Picture a methionine at the end of a helix, just where a glycine turns the chain toward a strand. It belongs to our target, a dinitrogenase iron-molybdenum cofactor biosynthesis domain-containing protein from Schaalia cardiffensis.

Here is the target sequence: MRIALPVNGEDLDPRWGKAHDVVVTEVDHGEISSWELHEVEWDRLHDEGPHGTHHARIVRFLIANKVDTVVIDHAGQSMLNTMAKMGLRVITGQTGSARQAALRAAAPQP

And here is our starting design, a minibinder of 71 residues: SEEEEEEEEENLRIVIEFAEFVIDKIKNEGASEQLIENFVDIVRDDEELGKYAETARRLARKMYREYKAAQ

Computed backbone of the complex, before any changes:
Amino acid sequence: MRIALPVNGEDLDPRWGKAHDVVVTEVDHGEISSWELHEVEWDRLHDEGPHGTHHARIVRFLIANKVDTVVIDHAGQSMLNTMAKMGLRVITGQTGSARQAALRAAAPQP
Amino acid sequence: SEEEEEEEEENLRIVIEFAEFVIDKIKNEGASEQLIENFVDIVRDDEELGKYAETARRLARKMYREYKAAQ
Repeated sequence: MRIALPVNGEDLDPRWGKAHDVVVTEVDHGEISSWELHEVEWDRLHDEGPHGTHHARIVRFLIANKVDTVVIDHAGQSMLNTMAKMGLRVITGQTGSARQAALRAAAPQP
Repeated sequence: SEEEEEEEEENLRIVIEFAEFVIDKIKNEGASEQLIENFVDIVRDDEELGKYAETARRLARKMYREYKAAQ
């Protein structure tokens, strides 16, 4: 399972489309096997160019990194619709430790 | 120019990755073939990739036909 999470240090960044850093993590059998920090600078780039360019920038990141799951607090409705169009699993309302959020997302649902 | 050719090759590579991603979801996760059109829309809206929207559609549809024929 490859999960993308916006981060601020060790915690989830509440913003998806304006995150400065995004982690891509591999979680298998309840264990984190990789923790890859990407300095995406979406906070700076969000206000540059047409809105479609920014959405496509995010989409290209998710595809290039083979992401299947996105774990976030909030995103705008347009971005949520885009990720749904991609067929990604999106888990919202997550806060606190990014590592714990990733582990929760990979856990089997009761 | 050499820079233009490298940029075009990279953009085409991205479109190929899009098509592979879409077909993998259809094959392995039960996604609808509507996902092909969703990705074509995303490609069309991209400032740099938009000129490849029909290429993306043709490639993904070809991969889908090959998958269906092999079943």

That methionine is the target's Met86, flanked by Lys85 and Gly87, and a neighbouring target helix carries Val59, Arg60 and Ile63. Every structure and binding outcome you will meet is a computer prediction, with nothing measured. We begin without a reliable picture of how the binder docks, and we compare each mutant with the best design so far, the current lead.

## Mutant 1: K25L

Swap in K25L and the binder is predicted to end up weaker. This substitution in the binder's first helix trades a flexible, charged lysine for a hydrophobic leucine. Neither version docks convincingly, so we have no contacts to explain the drop.

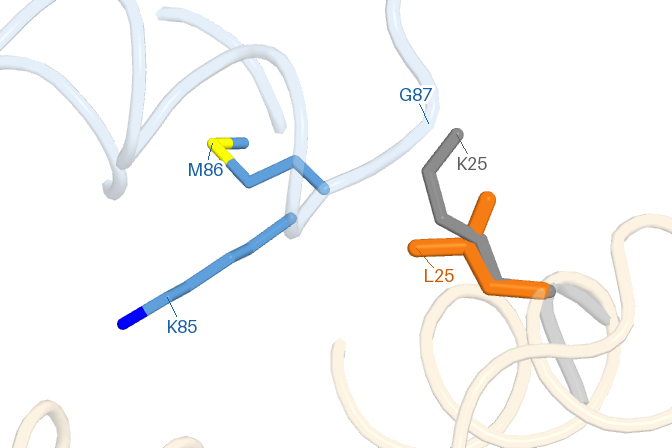
K25L near the target's Lys85, Met86 and Gly87, with the old binder overlaid on the new pose, the old side chain gray, the new one orange and target residues blue. Throughout, dashed lines are the polar contacts of just the one model drawn; some don't hold up in repeat predictions, and the text doesn't count them.

## Mutant 2: F18Y, L35E, D46W

With F18Y, L35E and D46W together, the modelled complex weakens. The first helix gains a hydroxyl, the second gains a negative charge, and a loop exchanges an acid for a bulky ring. The placement stays uncertain, and we cannot single out any one substitution.

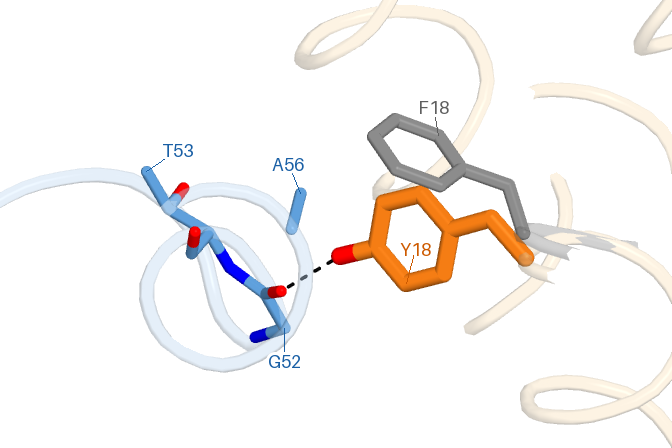
F18Y near the target's Gly52, Thr53 and Ala56, with the old binder overlaid on the new pose.

## Mutant 3: F21W, K25T, E47T

Predicted binding by the mutant carrying F21W, K25T and E47T trails that of the current lead. A ring in the first helix grows, while threonines replace charged residues in that helix and in a loop. With no dependable pose, the cause remains open.

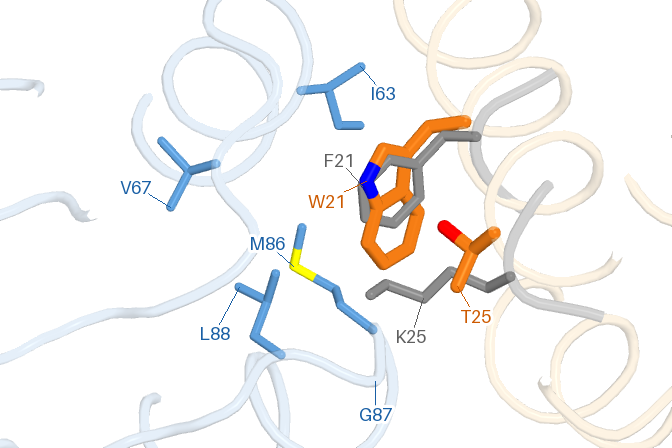
F21W and K25T beside the target's Ile63, Val67, Met86, Gly87 and Leu88.

## Mutant 4: N38Y

Taken on its own, N38Y appears to disfavor binding in the prediction. A small amide on the binder's second helix becomes a large aromatic group. That offers more surface to bury, yet no settled interface emerges.

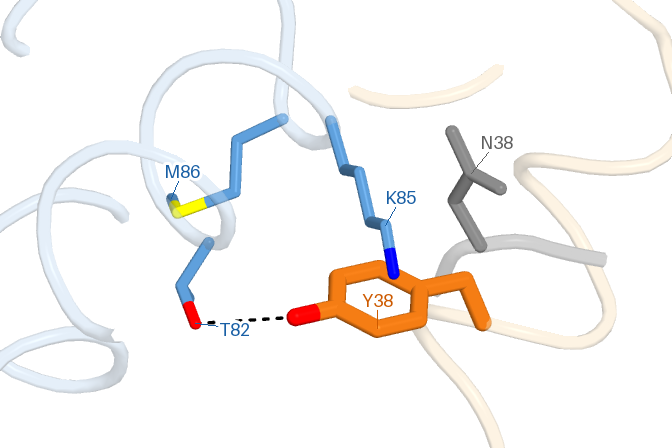
N38Y beside the target's Thr82, Lys85 and Met86.

## Mutant 5: N38A

Put in N38A and we get a weaker predicted binder. Alanine generally suits a helix, but it gives up the amide's hydrogen bonding. Since both a larger and a smaller residue fare worse, Asn38 may contribute something, though the docking is too uncertain to say what.

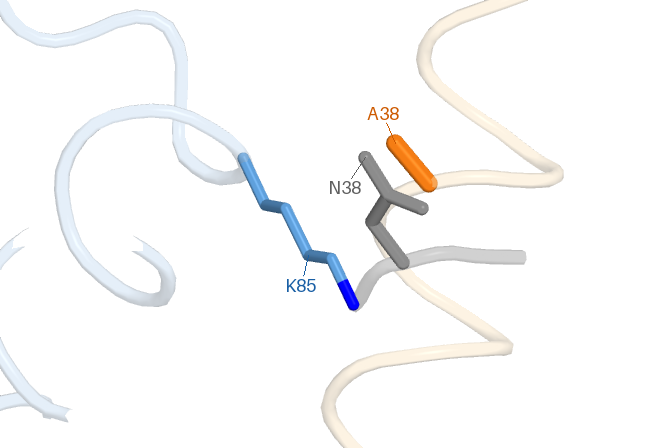
N38A beside the target's Lys85.

## Mutant 6: L35Y

With L35Y, the computed strength of the complex stays about where it was. Tyrosine adds a ring and a hydroxyl to the binder's second helix without giving it a definite place on the target. We keep Leu35.

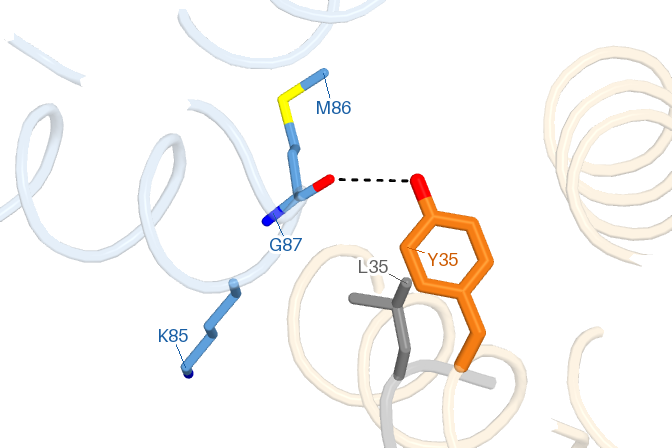
L35Y beside the target's Lys85, Met86 and Gly87.

## Mutant 7: L49Q

Binding by the L49Q mutant is predicted to fall behind that of the current lead. A hydrophobic residue in a binder loop turns polar. Losing nonpolar surface could matter, but no trustworthy contacts support that guess.

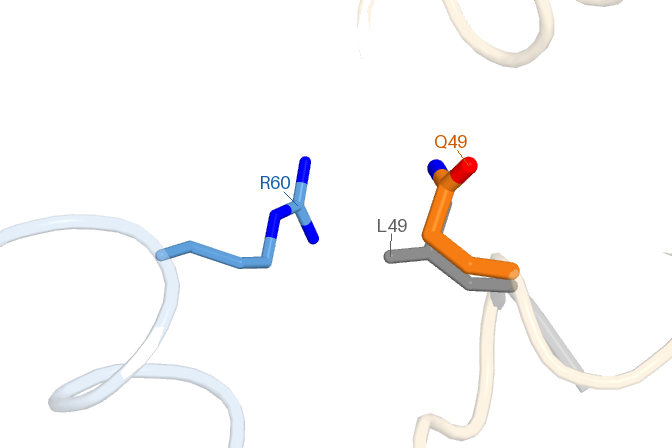
L49Q beside the target's Arg60.

## Mutant 8: D46S

By itself, D46S looks roughly neutral for predicted binding. Serine removes a negative charge from that same loop, and the docking remains unresolved. Our starting design is still the current lead.

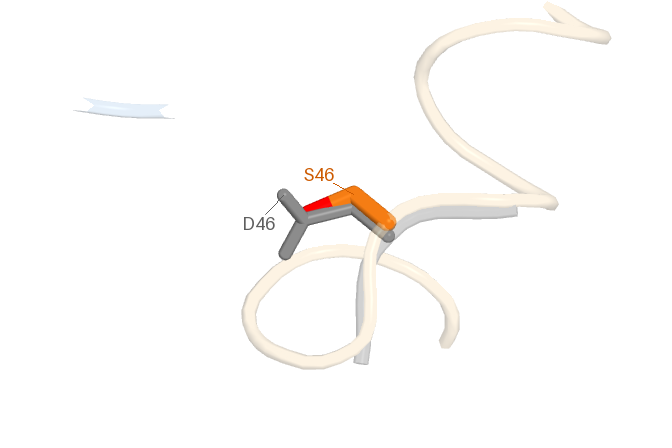
D46S with the old binder overlaid on the new pose, and no target residue near enough to draw.

## Mutant 9: F39M

Swap in F39M and the binder is predicted to end up far stronger. We now have a credible pose, yet Met39, on the binder's second helix, makes no consistent contact with the target. The effect is therefore probably indirect: a flexible chain in place of a rigid ring may let the binder's helices settle into a more suitable arrangement.

This mutant becomes the current lead. Its Phe21 rests on the target's Ile63, and its Asp41 forms a salt bridge with the target's Lys85.

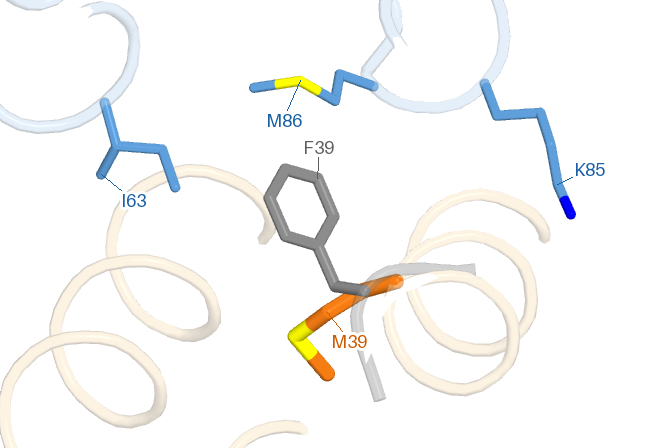
F39M with the target's Ile63, Lys85 and Met86.

## Mutant 10: F21H

Owing to F21H, the predicted complex weakens. Histidine, in the binder's first helix, still lies against the target's Ile63, but the bridge from the binder's Asp41 to Lys85 disappears. Isoleucine offers only hydrocarbon, so a smaller, more polar ring is plausibly a poorer partner even when the contact survives.

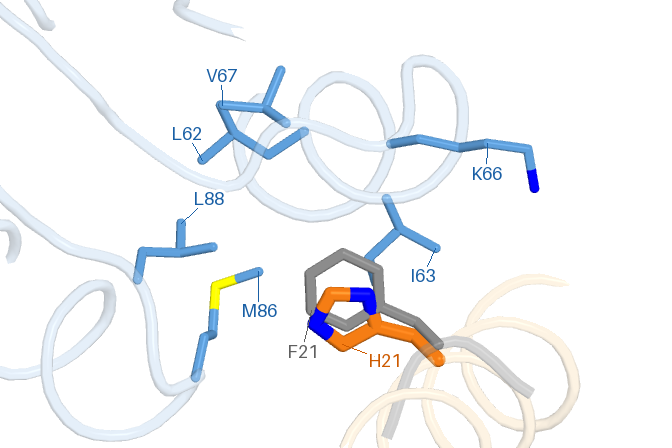
F21H among the target's Leu62, Ile63, Lys66, Val67, Met86 and Leu88.

## Mutant 11: F21L, K25R, L35V

Computed binding by the mutant with F21L, K25R and L35V falls far below that of the current lead. Beforehand, the binder's Phe21 meets the target's Ile63, Leu35 sits on Gly87, and Lys25 brushes Asp68 and the stretch from Met86 to Leu88. Afterward, we have no reliable pose at all. Shrinking two hydrophobic side chains may undermine the fit, but we cannot separate that from the effect of the arginine.

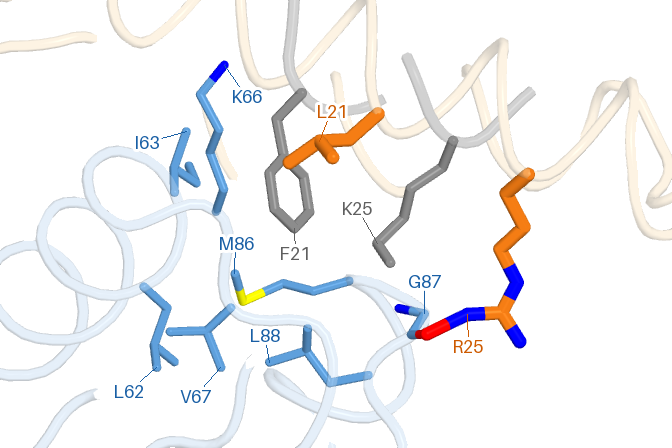
K25R and F21L near the target's Ile63, Lys66, Val67, Met86, Gly87 and Leu88.

## Mutant 12: E47K

Taken alone, E47K appears to leave predicted binding about unchanged. In the binder's loop, Glu47 leans on the target's His51, whereas lysine only grazes Pro50 and His51. Tolerating a charge reversal suggests a peripheral position. Notice that the bridge from the binder's Asp41 to Lys85 goes here too, so its loss probably does not explain F21H by itself. We retain Glu47.

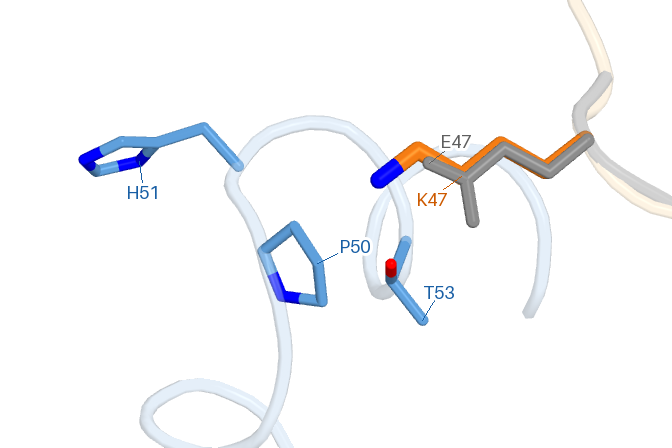
E47K near the target's Pro50, His51 and Thr53, with the old binder overlaid on the new pose.

## Mutant 13: E29H, A31R

Bring in E29H and A31R and we have a stronger predicted binder. Both lie in the loop between the binder's first two helices, where neither old residue holds a lasting target contact. Now His29 rests against the target's Asp68, and Arg31 hydrogen-bonds to the backbone of Gly87. Removing an acid near Asp68 may relieve repulsion, while arginine has the reach to find an exposed backbone. We cannot divide the credit.

Elsewhere, the binder's Phe21 picks up Met86, and its Lys25 packs against Asp68 and hydrogen-bonds to the backbone of Val67, although its Ile42 no longer packs against Lys85. We carry both substitutions forward.

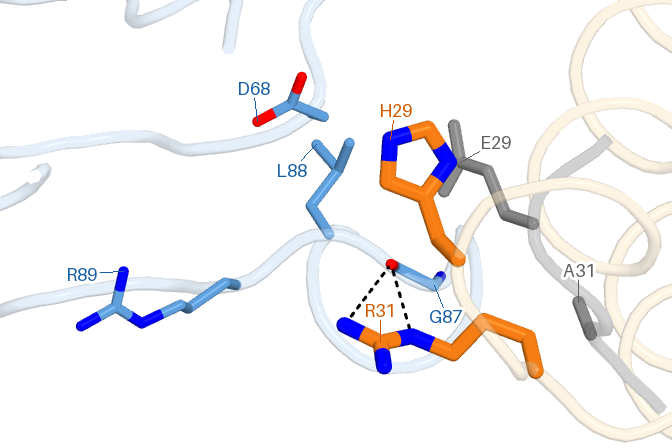
A31R and E29H beside the target's Asp68, Gly87, Leu88 and Arg89.

## Mutant 14: F21H

When F21H goes into this new lead, the modelled complex weakens sharply. The binder's Phe21 has been nestling among the target's Ile63, Lys66, Met86 and Leu88. Histidine exchanges that packing for a hydrogen bond to the Met86 backbone.

The binder's Lys25 also loses its bond to Val67, His29 leaves Asp68, and Leu35 leaves Met86, while Glu47 gains contact with Pro50. A hydrogen bond seems poor compensation for covering a largely hydrophobic patch.

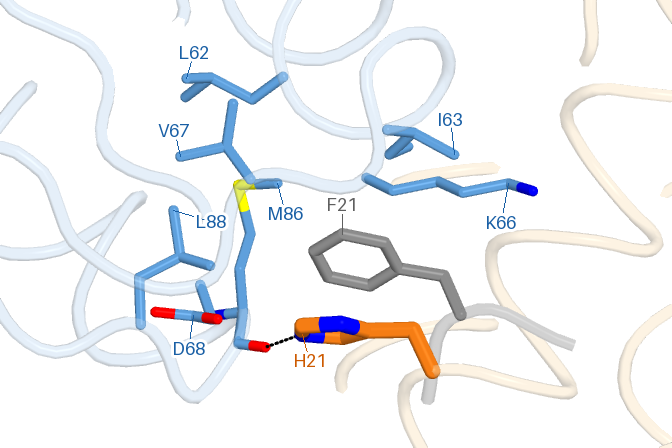
F21H among the target's Ile63, Lys66, Val67, Asp68, Met86 and Leu88.

## Mutant 15: I42L

Predicted binding by the I42L mutant surpasses that of the current lead. On the binder's second helix, isoleucine only skims the target's Thr82, Lys85 and Met86, and leucine just skims Thr82 and Met86. Those light contacts hardly explain the gain, but the binder's Phe18 now reaches the target's Val59. Leucine branches farther from the backbone and suits helices better, which may help its neighbours settle. We keep it.

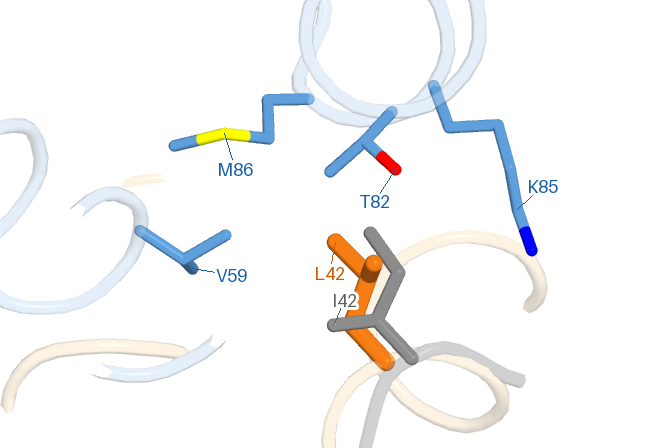
I42L with the target's Val59, Thr82, Lys85 and Met86.

## Mutant 16: F18M

On its own, F18M appears to disfavor binding heavily in the model. From the binder's first helix, Phe18 covers the target's Val59, Arg60 and Ile63. Methionine keeps Ile63 and reaches Met86 but gives up Val59 and Arg60, and the binder's Phe21 loses Lys66. Being hydrophobic is apparently insufficient here: a broad, rigid ring probably spans this helix surface better than a slender chain.

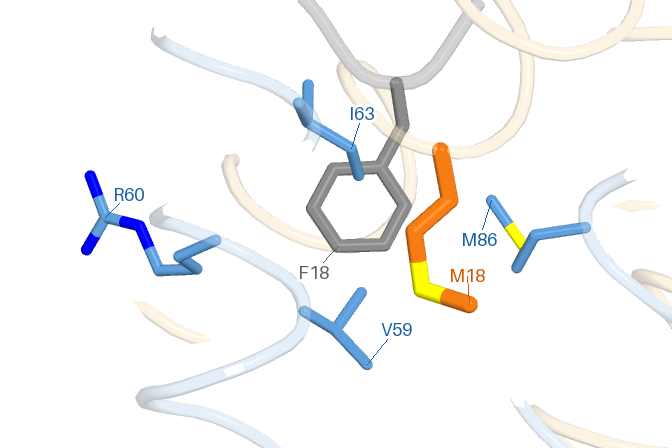
F18M beside the target's Val59, Arg60, Ile63 and Met86.

## Mutant 17: K25M, Q34S, L35A

Swap in K25M, Q34S and L35A and the binder is predicted to come out stronger. In its first helix, position 25 gives up the target's Asp68 and the hydrogen bond to Val67, with methionine settling on Gly87. In its second helix, alanine abandons leucine's packing on Met86 and Gly87, and neither residue at position 34 keeps a regular contact.

Glycine has no side chain, so a neighbour can lie close against its backbone. Perhaps trimming Leu35 makes room there for Met25, which could also reconcile this gain with the earlier K25L result. None of these substitutions is tested alone, so that remains an inference. All three join the current lead.

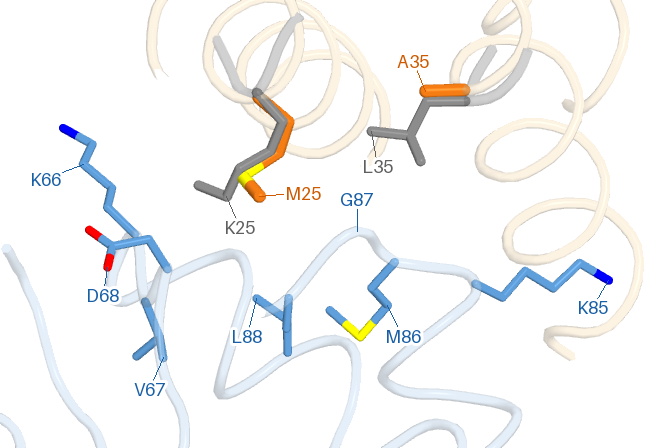
K25M and L35A near the target's Val67, Asp68, Met86 and Gly87.

## Mutant 18: F21N

Owing to F21N, the predicted complex becomes far weaker. The binder's Phe21 lies against the target's Ile63, Lys66 and Met86, and with asparagine there, no convincing pose remains. As with histidine, a smaller, polar side chain probably cannot cover this nonpolar surface.

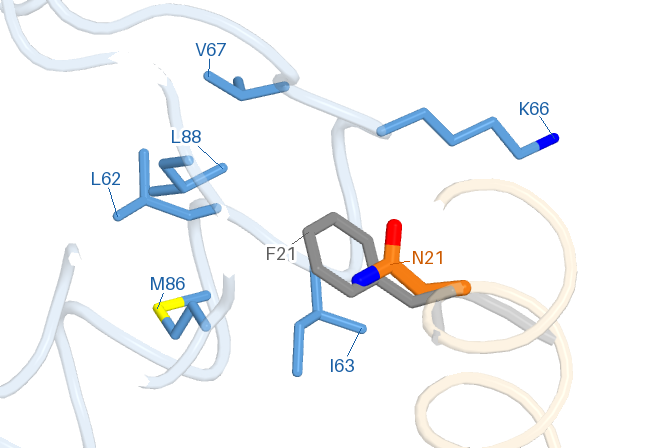
F21N overlaid on the earlier design's pose, among the target's Ile63, Lys66, Met86 and Leu88.

## What this target wants

Our best design is mutant 17, which carries K25M, E29H, A31R, Q34S, L35A, F39M and I42L. It has a confidently modelled interface and is predicted to bind far better than the start.

Here is its sequence: SEEEEEEEEENLRIVIEFAEFVIDMIKNHGRSESAIENMVDLVRDDEELGKYAETARRLARKMYREYKAAQ

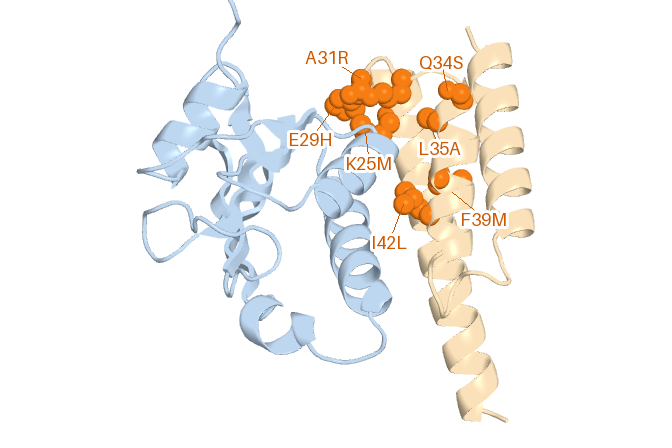
The whole final complex, with the target pale blue, the binder pale orange and the side chains that differ from the start as orange spheres.

Above all, the predictions favor two phenylalanines on the binder's first helix: Phe18 across the target's Val59, Arg60 and Ile63, and Phe21 against Ile63, Lys66 and Met86. On the second helix they favor leucine at 42, which ends up against Met86, and flexible methionine at 39, whose benefit seems indirect.

Around the target's Gly87, they favor the binder's Met25 in company with small residues at 34 and 35, and Arg31 bonding to the backbone, along with His29 against Asp68. The evidence here supports these combinations, leaving each member's share unknown.

Charged partners complete the modelled interface. The binder's Asp41 forms a salt bridge with the target's Lys85, which Asn38 also touches. The binder's Asp46 and Glu48 bridge to Arg60, with Leu49 packed alongside. How much those bridges add is uncertain.

Finally, the predictions argue against smaller, polar residues at binder position 21 and against methionine at 18. More tentatively, because those mutants lack a reliable pose, they discourage tyrosine or alanine at 38 and glutamine at 49.